User: The target is a putative 4Fe-4S ferredoxin from Chlorobium: MSSATTNTSNSTNTPRKRKRLLAPREEIPWFPTLDLLVCNGCADCIVYCKPGVFELDEKKGVKRPKVKITNPFKCLVLCTRCVPICTSGAIKLPNPKDFEHFVEEYEE

The starting design is an 80-residue minibinder: GENLFEMIRQEFLRMKRWFKEQMEDDPLEEEQMMELFAAQGPDGYREYRRYRRERREMMMRVFMRVFRRRVRRIIRRALN

Co-folded model of the target and the binder:
Amino acid sequence: MSSATTNTSNSTNTPRKRKRLLAPREEIPWFPTLDLLVCNGCADCIVYCKPGVFELDEKKGVKRPKVKITNPFKCLVLCTRCVPICTSGAIKLPNPKDFEHFVEEYEE
Amino acid sequence: GENLFEMIRQEFLRMKRWFKEQMEDDPLEEEQMMELFAAQGPDGYREYRRYRRERREMMMRVFMRVFRRRVRRIIRRALN
């Protein structure tokens, strides 16, 4: 039995669910892939992704650069938020179910 | 028959549910983001709150963009 409405200090029936990684981040192959044929270079993913997974791929002579994945291991494990942000559909991520074994859920 | 207003209303309700899901707390994301912000300075909690505010703003922009696109499609299909 859990309550999502209130958490007070010293509460007897308000378990907090926490999650942690069971392996070092660099051993977990969770990161996006980007379809360059679909990417339109709007850069919304760059603006949003605070960890810094994406950068502009500036190339000589290209007026509208596309996005590149510069730091795949800065992607937060099981984060999929860039997918709906990329409204052109260029960003894919792995199946979360294949990565659940890297995450431990426990109550505090 | 078909009611254009009702079709648009149903699409809005579906997207509203999606938006609420994007705003739900995610303990694993929170843990990883707090670790990231702690490495950047002493006030990681303030930076995490700013991140959550900015996330909401971005998701609202995405919502409006997608909703307008879907409404246009609904209208086009209903008219022919």

Where does the binder sit?

Reply: Its second helix lies against target Arg18 to Arg20, Pro51 and Leu76 to Leu78. Its third covers the target's helical Asp44, Val47, Tyr48 and Ile85, and its first reaches Pro84. All three approach target Arg81. These structures and all changes in binding are computed from modelled interfaces, not measured.

User: What does W18M do? Trp18, in the first helix, rests on target Pro84.

Reply: The mutant ranks worse than the starting design. Met18 finds no steady contact, perhaps because a thin, flexible chain covers proline less well than a flat ring.

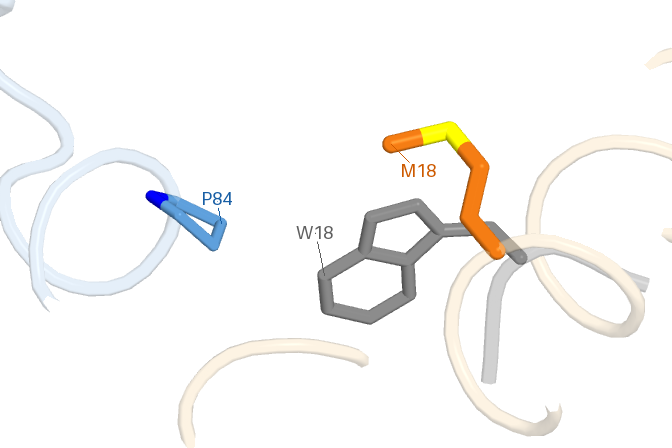
W18M beside target Pro84, with the old side chain gray, the new one orange and target residues blue. The close-ups each come from a single predicted structure, whose polar contacts are dashed; a bond that most other predictions lack is treated as absent in the text.

User: And D26G/E54D? Loop residue Asp26 grazes target Arg81, and Glu54, in the third helix, forms a salt bridge with target Lys50.

Reply: The calculation strongly disfavors it. Gly26 has no stable contact, and Asp54 hardly reaches Lys50. A shorter acid or a looser loop could be responsible.

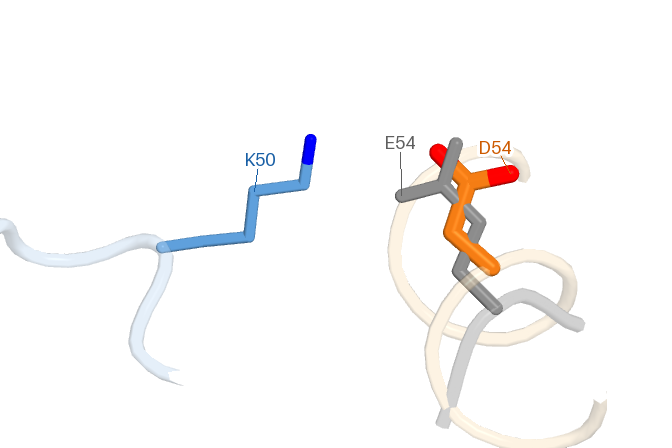
E54D with target Lys50.

User: E31L replaces a second-helix glutamate that pairs with target Arg18. What happens?

Reply: It is predicted to impair binding. Leu31 only brushes target Lys19 and Arg20, so a charge pair is apparently given up for very little packing.

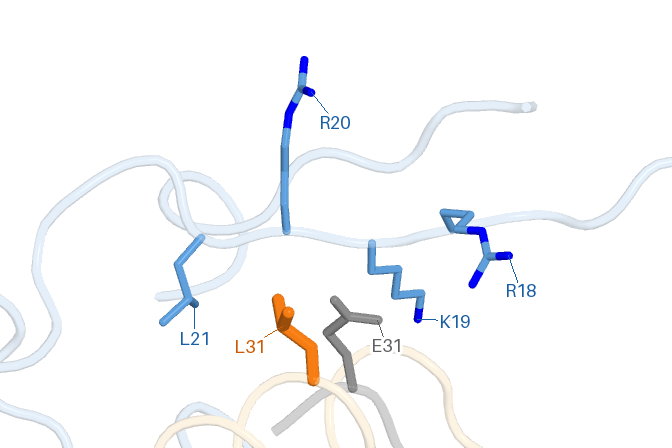
E31L near target Arg18, Lys19, Arg20 and Leu21.

User: What about Q22E/M33W? Gln22, in the first helix, makes a backbone hydrogen bond to target Arg81. Met33, in the second, lies on target Pro51 and Leu76.

Reply: This mutant ranks far worse and has no reliable pose. Tryptophan may be too bulky there, but the new charge could also be the cause.

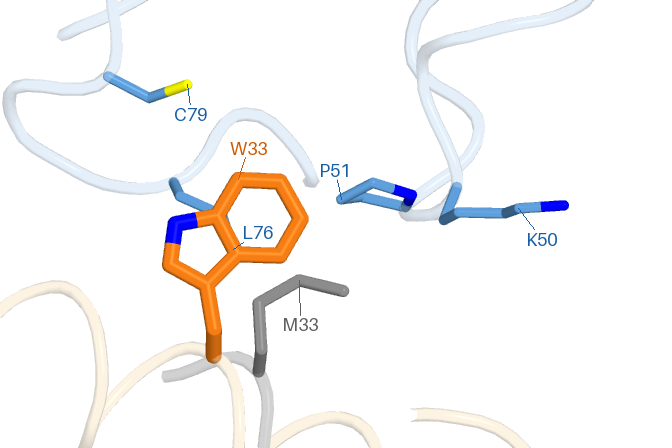
M33W laid onto the earlier design's pose, with target Lys50, Pro51, Leu76 and Cys79.

User: How does E29D fare? Glu29, in the second helix, packs against target Arg81 and forms a salt bridge with it.

Reply: It is computed to be very unfavorable, and the binder cannot be placed with confidence. The charge is unchanged, so aspartate's shorter reach or weaker helix preference may matter.

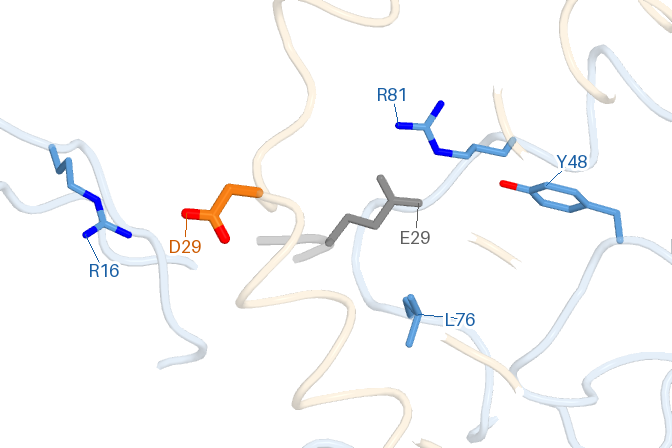
E29D laid onto the earlier design's pose, with target Arg16, Tyr48, Leu76 and Arg81.

User: And L28Y/R69L? Leu28, in the second helix, nestles among target Lys19, Arg20, Leu78 and Val103. Arg69, in the third, skims target Thr87.

Reply: The pair is heavily disfavored by the calculation. With no trustworthy pose, the contacts cannot explain why or separate the changes.

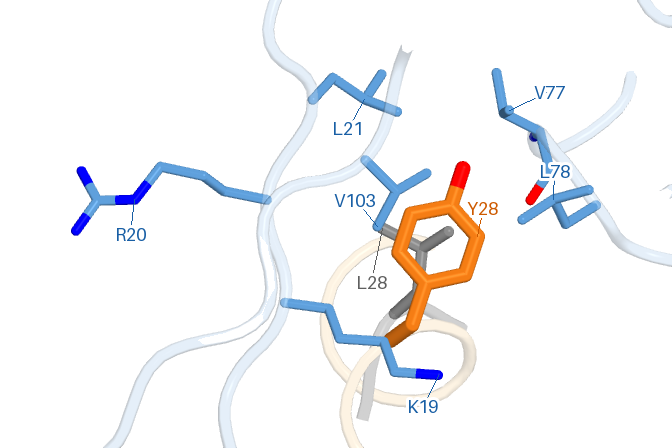
L28Y laid onto the earlier design's pose, with target Lys19, Arg20, Leu21, Val77, Leu78 and Val103.

User: What of W18I/V62Y? Trp18 meets target Pro84, and Val62, in the third helix, meets target Ile85.

Reply: It ranks worse. Ile18 still touches Pro84, and Tyr62 spans target Asp44, Val47 and Ile85, but binder Met58 loses Ile85. The large ring may crowd its neighbors, or the tryptophan may be missed.

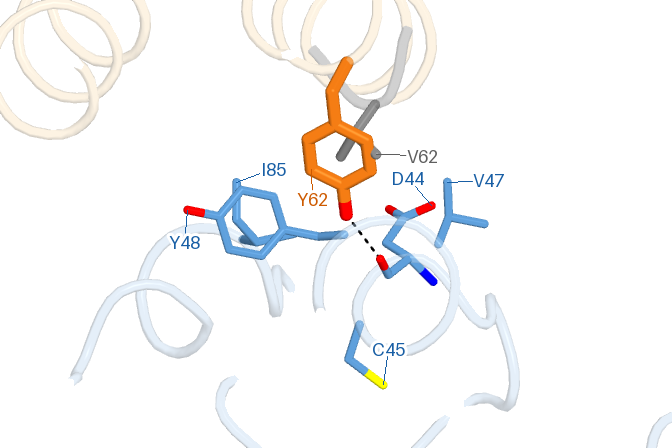
V62Y with target Asp44, Cys45, Val47, Tyr48 and Ile85, the old binder laid onto the new pose.

User: M59L/R69H changes two third-helix residues. Met59 lies against target Arg81 and Ile85, while Arg69 is just within reach of target Thr87.

Reply: The combination is computed to be unfavorable. The pose shifts, Leu59 meets target Tyr48 instead, and His69 hydrogen-bonds to Thr87. Those gains seem not to repay losses such as binder Glu29's packing against Arg81.

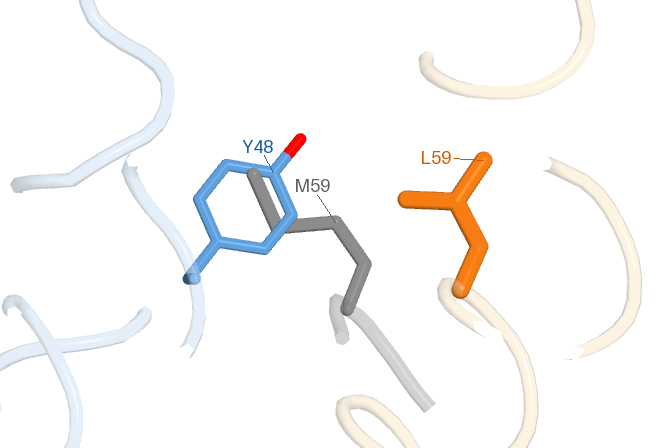
M59L with target Tyr48, the old binder laid onto the new pose.

User: How about E31S/M58K? Glu31 pairs with target Arg18, and Met58, in the third helix, covers target Val47, Tyr48 and Ile85.

Reply: The calculation disfavors it. Ser31 hydrogen-bonds to the backbone of target Lys19, while Lys58 merely grazes target Val47 and Lys50. Losing the salt bridge and the hydrophobic cover probably both cost something.

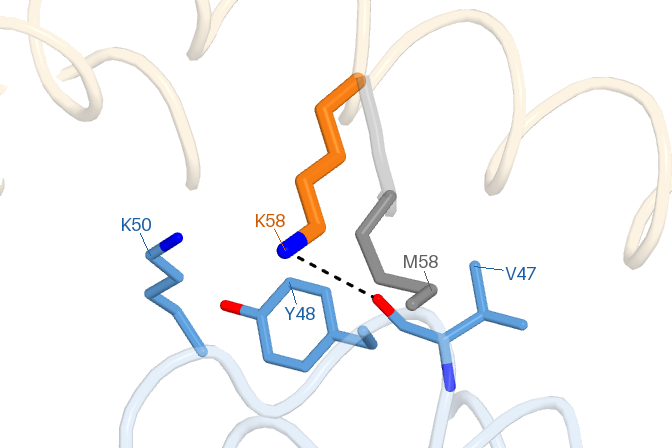
M58K with target Val47, Tyr48 and Lys50, the old binder laid onto the new pose.

User: And Q22M/L28F? Gln22 has its backbone bond to target Arg81, and Leu28 sits among target Lys19, Arg20, Leu78 and Val103.

Reply: This mutant is predicted to improve binding and becomes the working design. Met22 keeps the bond and packs against target Tyr48, Arg81 and Ile85. Phe28 retains leucine's partners and adds target Leu21. The pose shifts, and binder Glu54 loses its bridge to target Lys50. Extra nonpolar contact likely outweighs that, though neither change is tested alone.

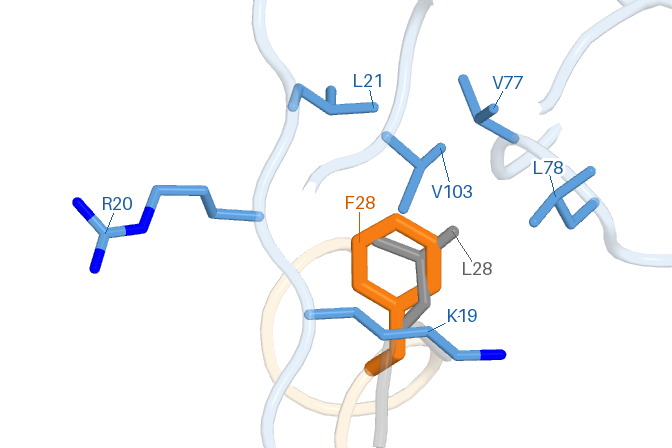
L28F among target Lys19, Arg20, Leu21, Val77, Leu78 and Val103.

User: What does R61Y do? Arg61, in the third helix, scarcely contacts target Val47.

Reply: It ranks better and joins the working design. Tyr61 settles on Val47, where a ring plausibly suits the nonpolar surface better than a charge. Further along, binder Val66 gains target Thr87, and binder Arg69 hydrogen-bonds to the backbone of target Ile85.

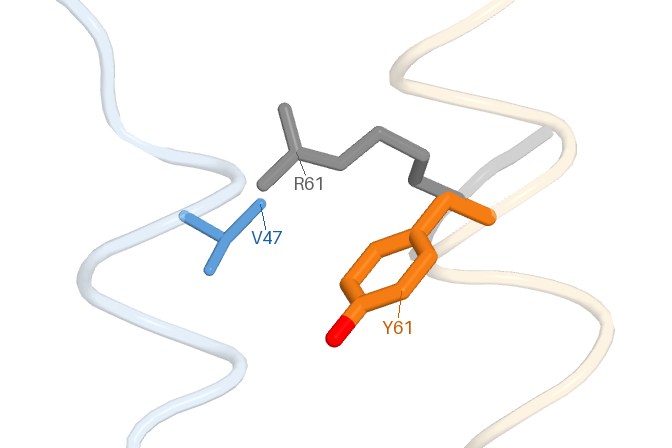
R61Y with target Val47.

User: And L36F? Leu36, in the second helix, now touches target Pro51 and Lys74.

Reply: The calculation is essentially indifferent, so Leu36 stays. Phe36 keeps only Pro51, suggesting the extra bulk finds nothing more to cover.

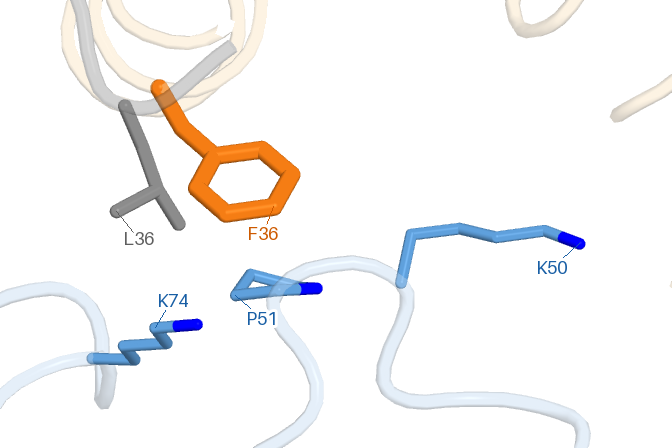
L36F near target Lys50, Pro51 and Lys74.

User: What about W18M/E29L? Trp18 now contacts target Pro84 and Ile85. Glu29 lies against target Cys79 and Arg81, with its salt bridge intact.

Reply: It ranks about level and is not kept. Met18 touches Pro84, and Leu29 packs against target Leu76, Cys79 and Arg81. Packing may compensate for the bridge, which appears dispensable in this setting.

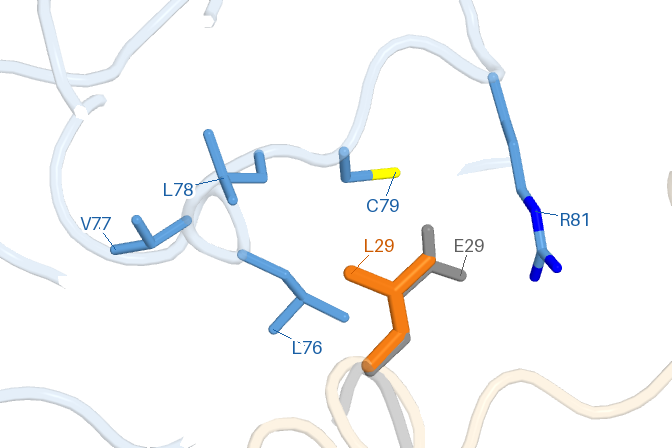
E29L with target Leu76, Val77, Leu78, Cys79 and Arg81.

User: How does L36H/V62L do? Leu36 meets target Pro51 and Lys74, and Val62 meets target Val47 and Ile85.

Reply: It is computed to be favorable, and both changes enter the working design. His36 keeps Pro51, while Leu62 lies across target Asp44, Val47 and Tyr48. Binder Trp18 trades its packing for a hydrogen bond to the backbone of target Pro84. Leucine's longer reach is a plausible reason, but its effect is not isolated.

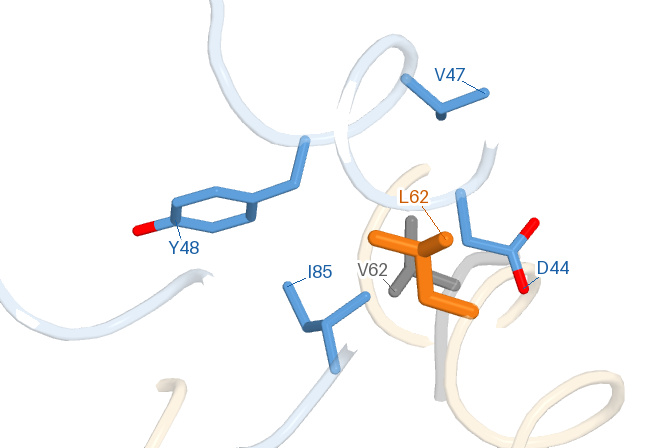
V62L with target Asp44, Val47, Tyr48 and Ile85.

User: And H36Y, where histidine rests on target Pro51?

Reply: Predicted binding is about unchanged, so His36 remains. Tyr36 keeps Pro51, packs against target Lys50 and hydrogen-bonds to its backbone. The contacts do not explain why this brings no gain.

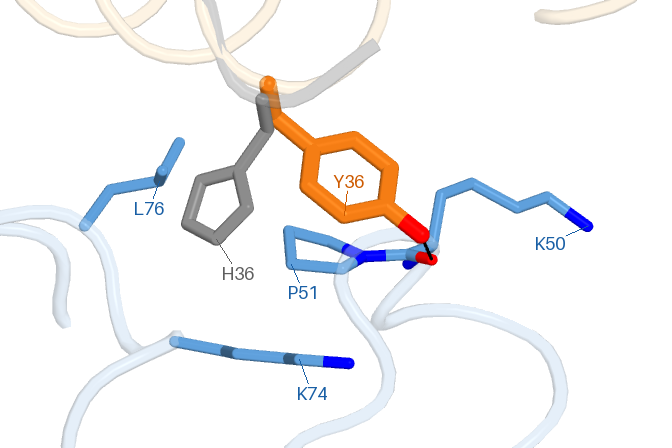
H36Y near target Lys50, Pro51, Lys74 and Leu76.

User: What happens with F37W? Phe37, in the second helix, only brushes target Lys50.

Reply: The mutant ranks worse. Trp37 packs against Lys50, but binder Trp18 and Arg65 lose hydrogen bonds to the backbones of target Pro84 and Cys42, respectively. The larger ring may nudge the binder out of position.

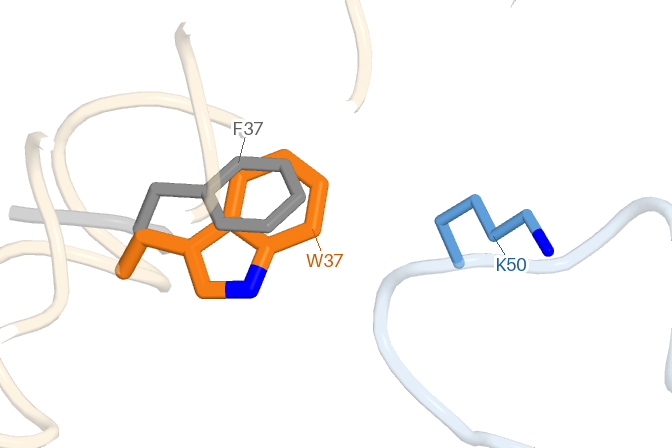
F37W with target Lys50.

User: And L62K? Leu62 covers target Asp44, Val47 and Tyr48.

Reply: It is predicted to impair binding severely. Lys62 forms a salt bridge with Asp44 and reaches target Ile85 and Thr87, but leaves Val47 and Tyr48. Binder Tyr61 also loses Val47. The charge pair seems a poor substitute for covering that patch.

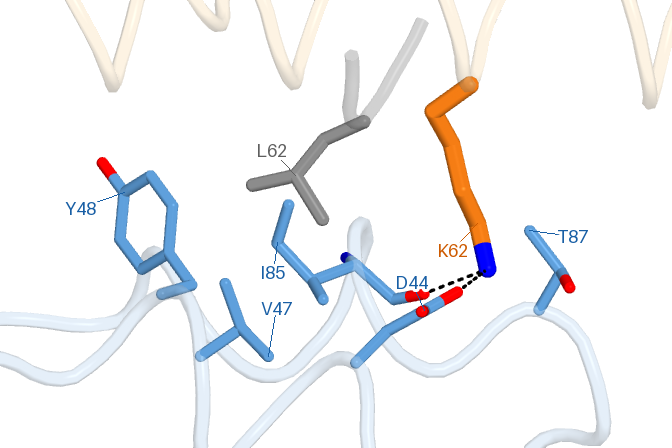
L62K with target Asp44, Val47, Tyr48, Ile85 and Thr87.

User: Which design is best overall?

Reply: The working design, Q22M/L28F/L36H/R61Y/V62L, ranks far better than the start and has a confidently predicted interface. Its sequence is: GENLFEMIRQEFLRMKRWFKEMMEDDPFEEEQMMEHFAAQGPDGYREYRRYRRERREMMMYLFMRVFRRRVRRIIRRALN

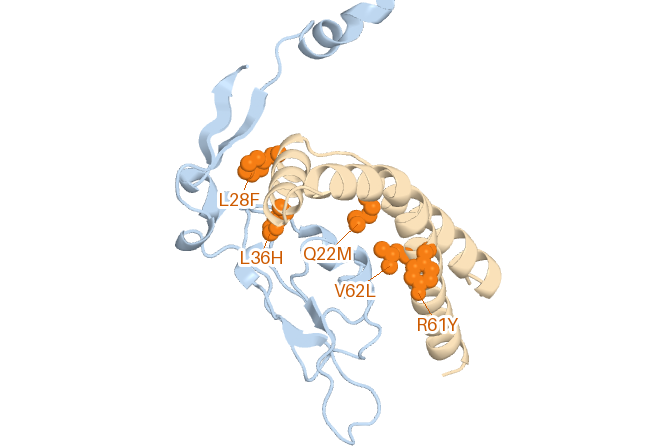
The final complex, with the target pale blue, the binder pale orange and side chains that differ from the start as orange spheres.

User: What does this target want from a binder?

Reply: The predictions favor nonpolar cover of two patches. Binder Met22, Met58, Met59, Tyr61 and Leu62 share the one around target Val47, Tyr48 and Ile85. Binder Phe28 fills the other, near target Leu21, Leu78 and Val103. Between them, binder Met33 rests on target Pro51 and Leu76.

Polar contacts flank these patches. Binder Glu31 pairs with target Arg18, and binder Arg65 and Arg69 with target Asp44. Binder position 29 appears to need enough side chain to pack against target Arg81, whether glutamate or, in a paired change, leucine. Position 36 tolerates several ring side chains, and tryptophan is the safer choice at 18.

The calculation argues most clearly against aspartate at binder position 29, lysine at 62, leucine at 31 and tryptophan at 37. Lysine at 58, tyrosine at 28 or 62 and tryptophan at 33 are suspect, but appear only alongside other changes. A new salt bridge or hydrogen bond does not by itself secure better predicted binding, especially if it uncovers a nonpolar patch.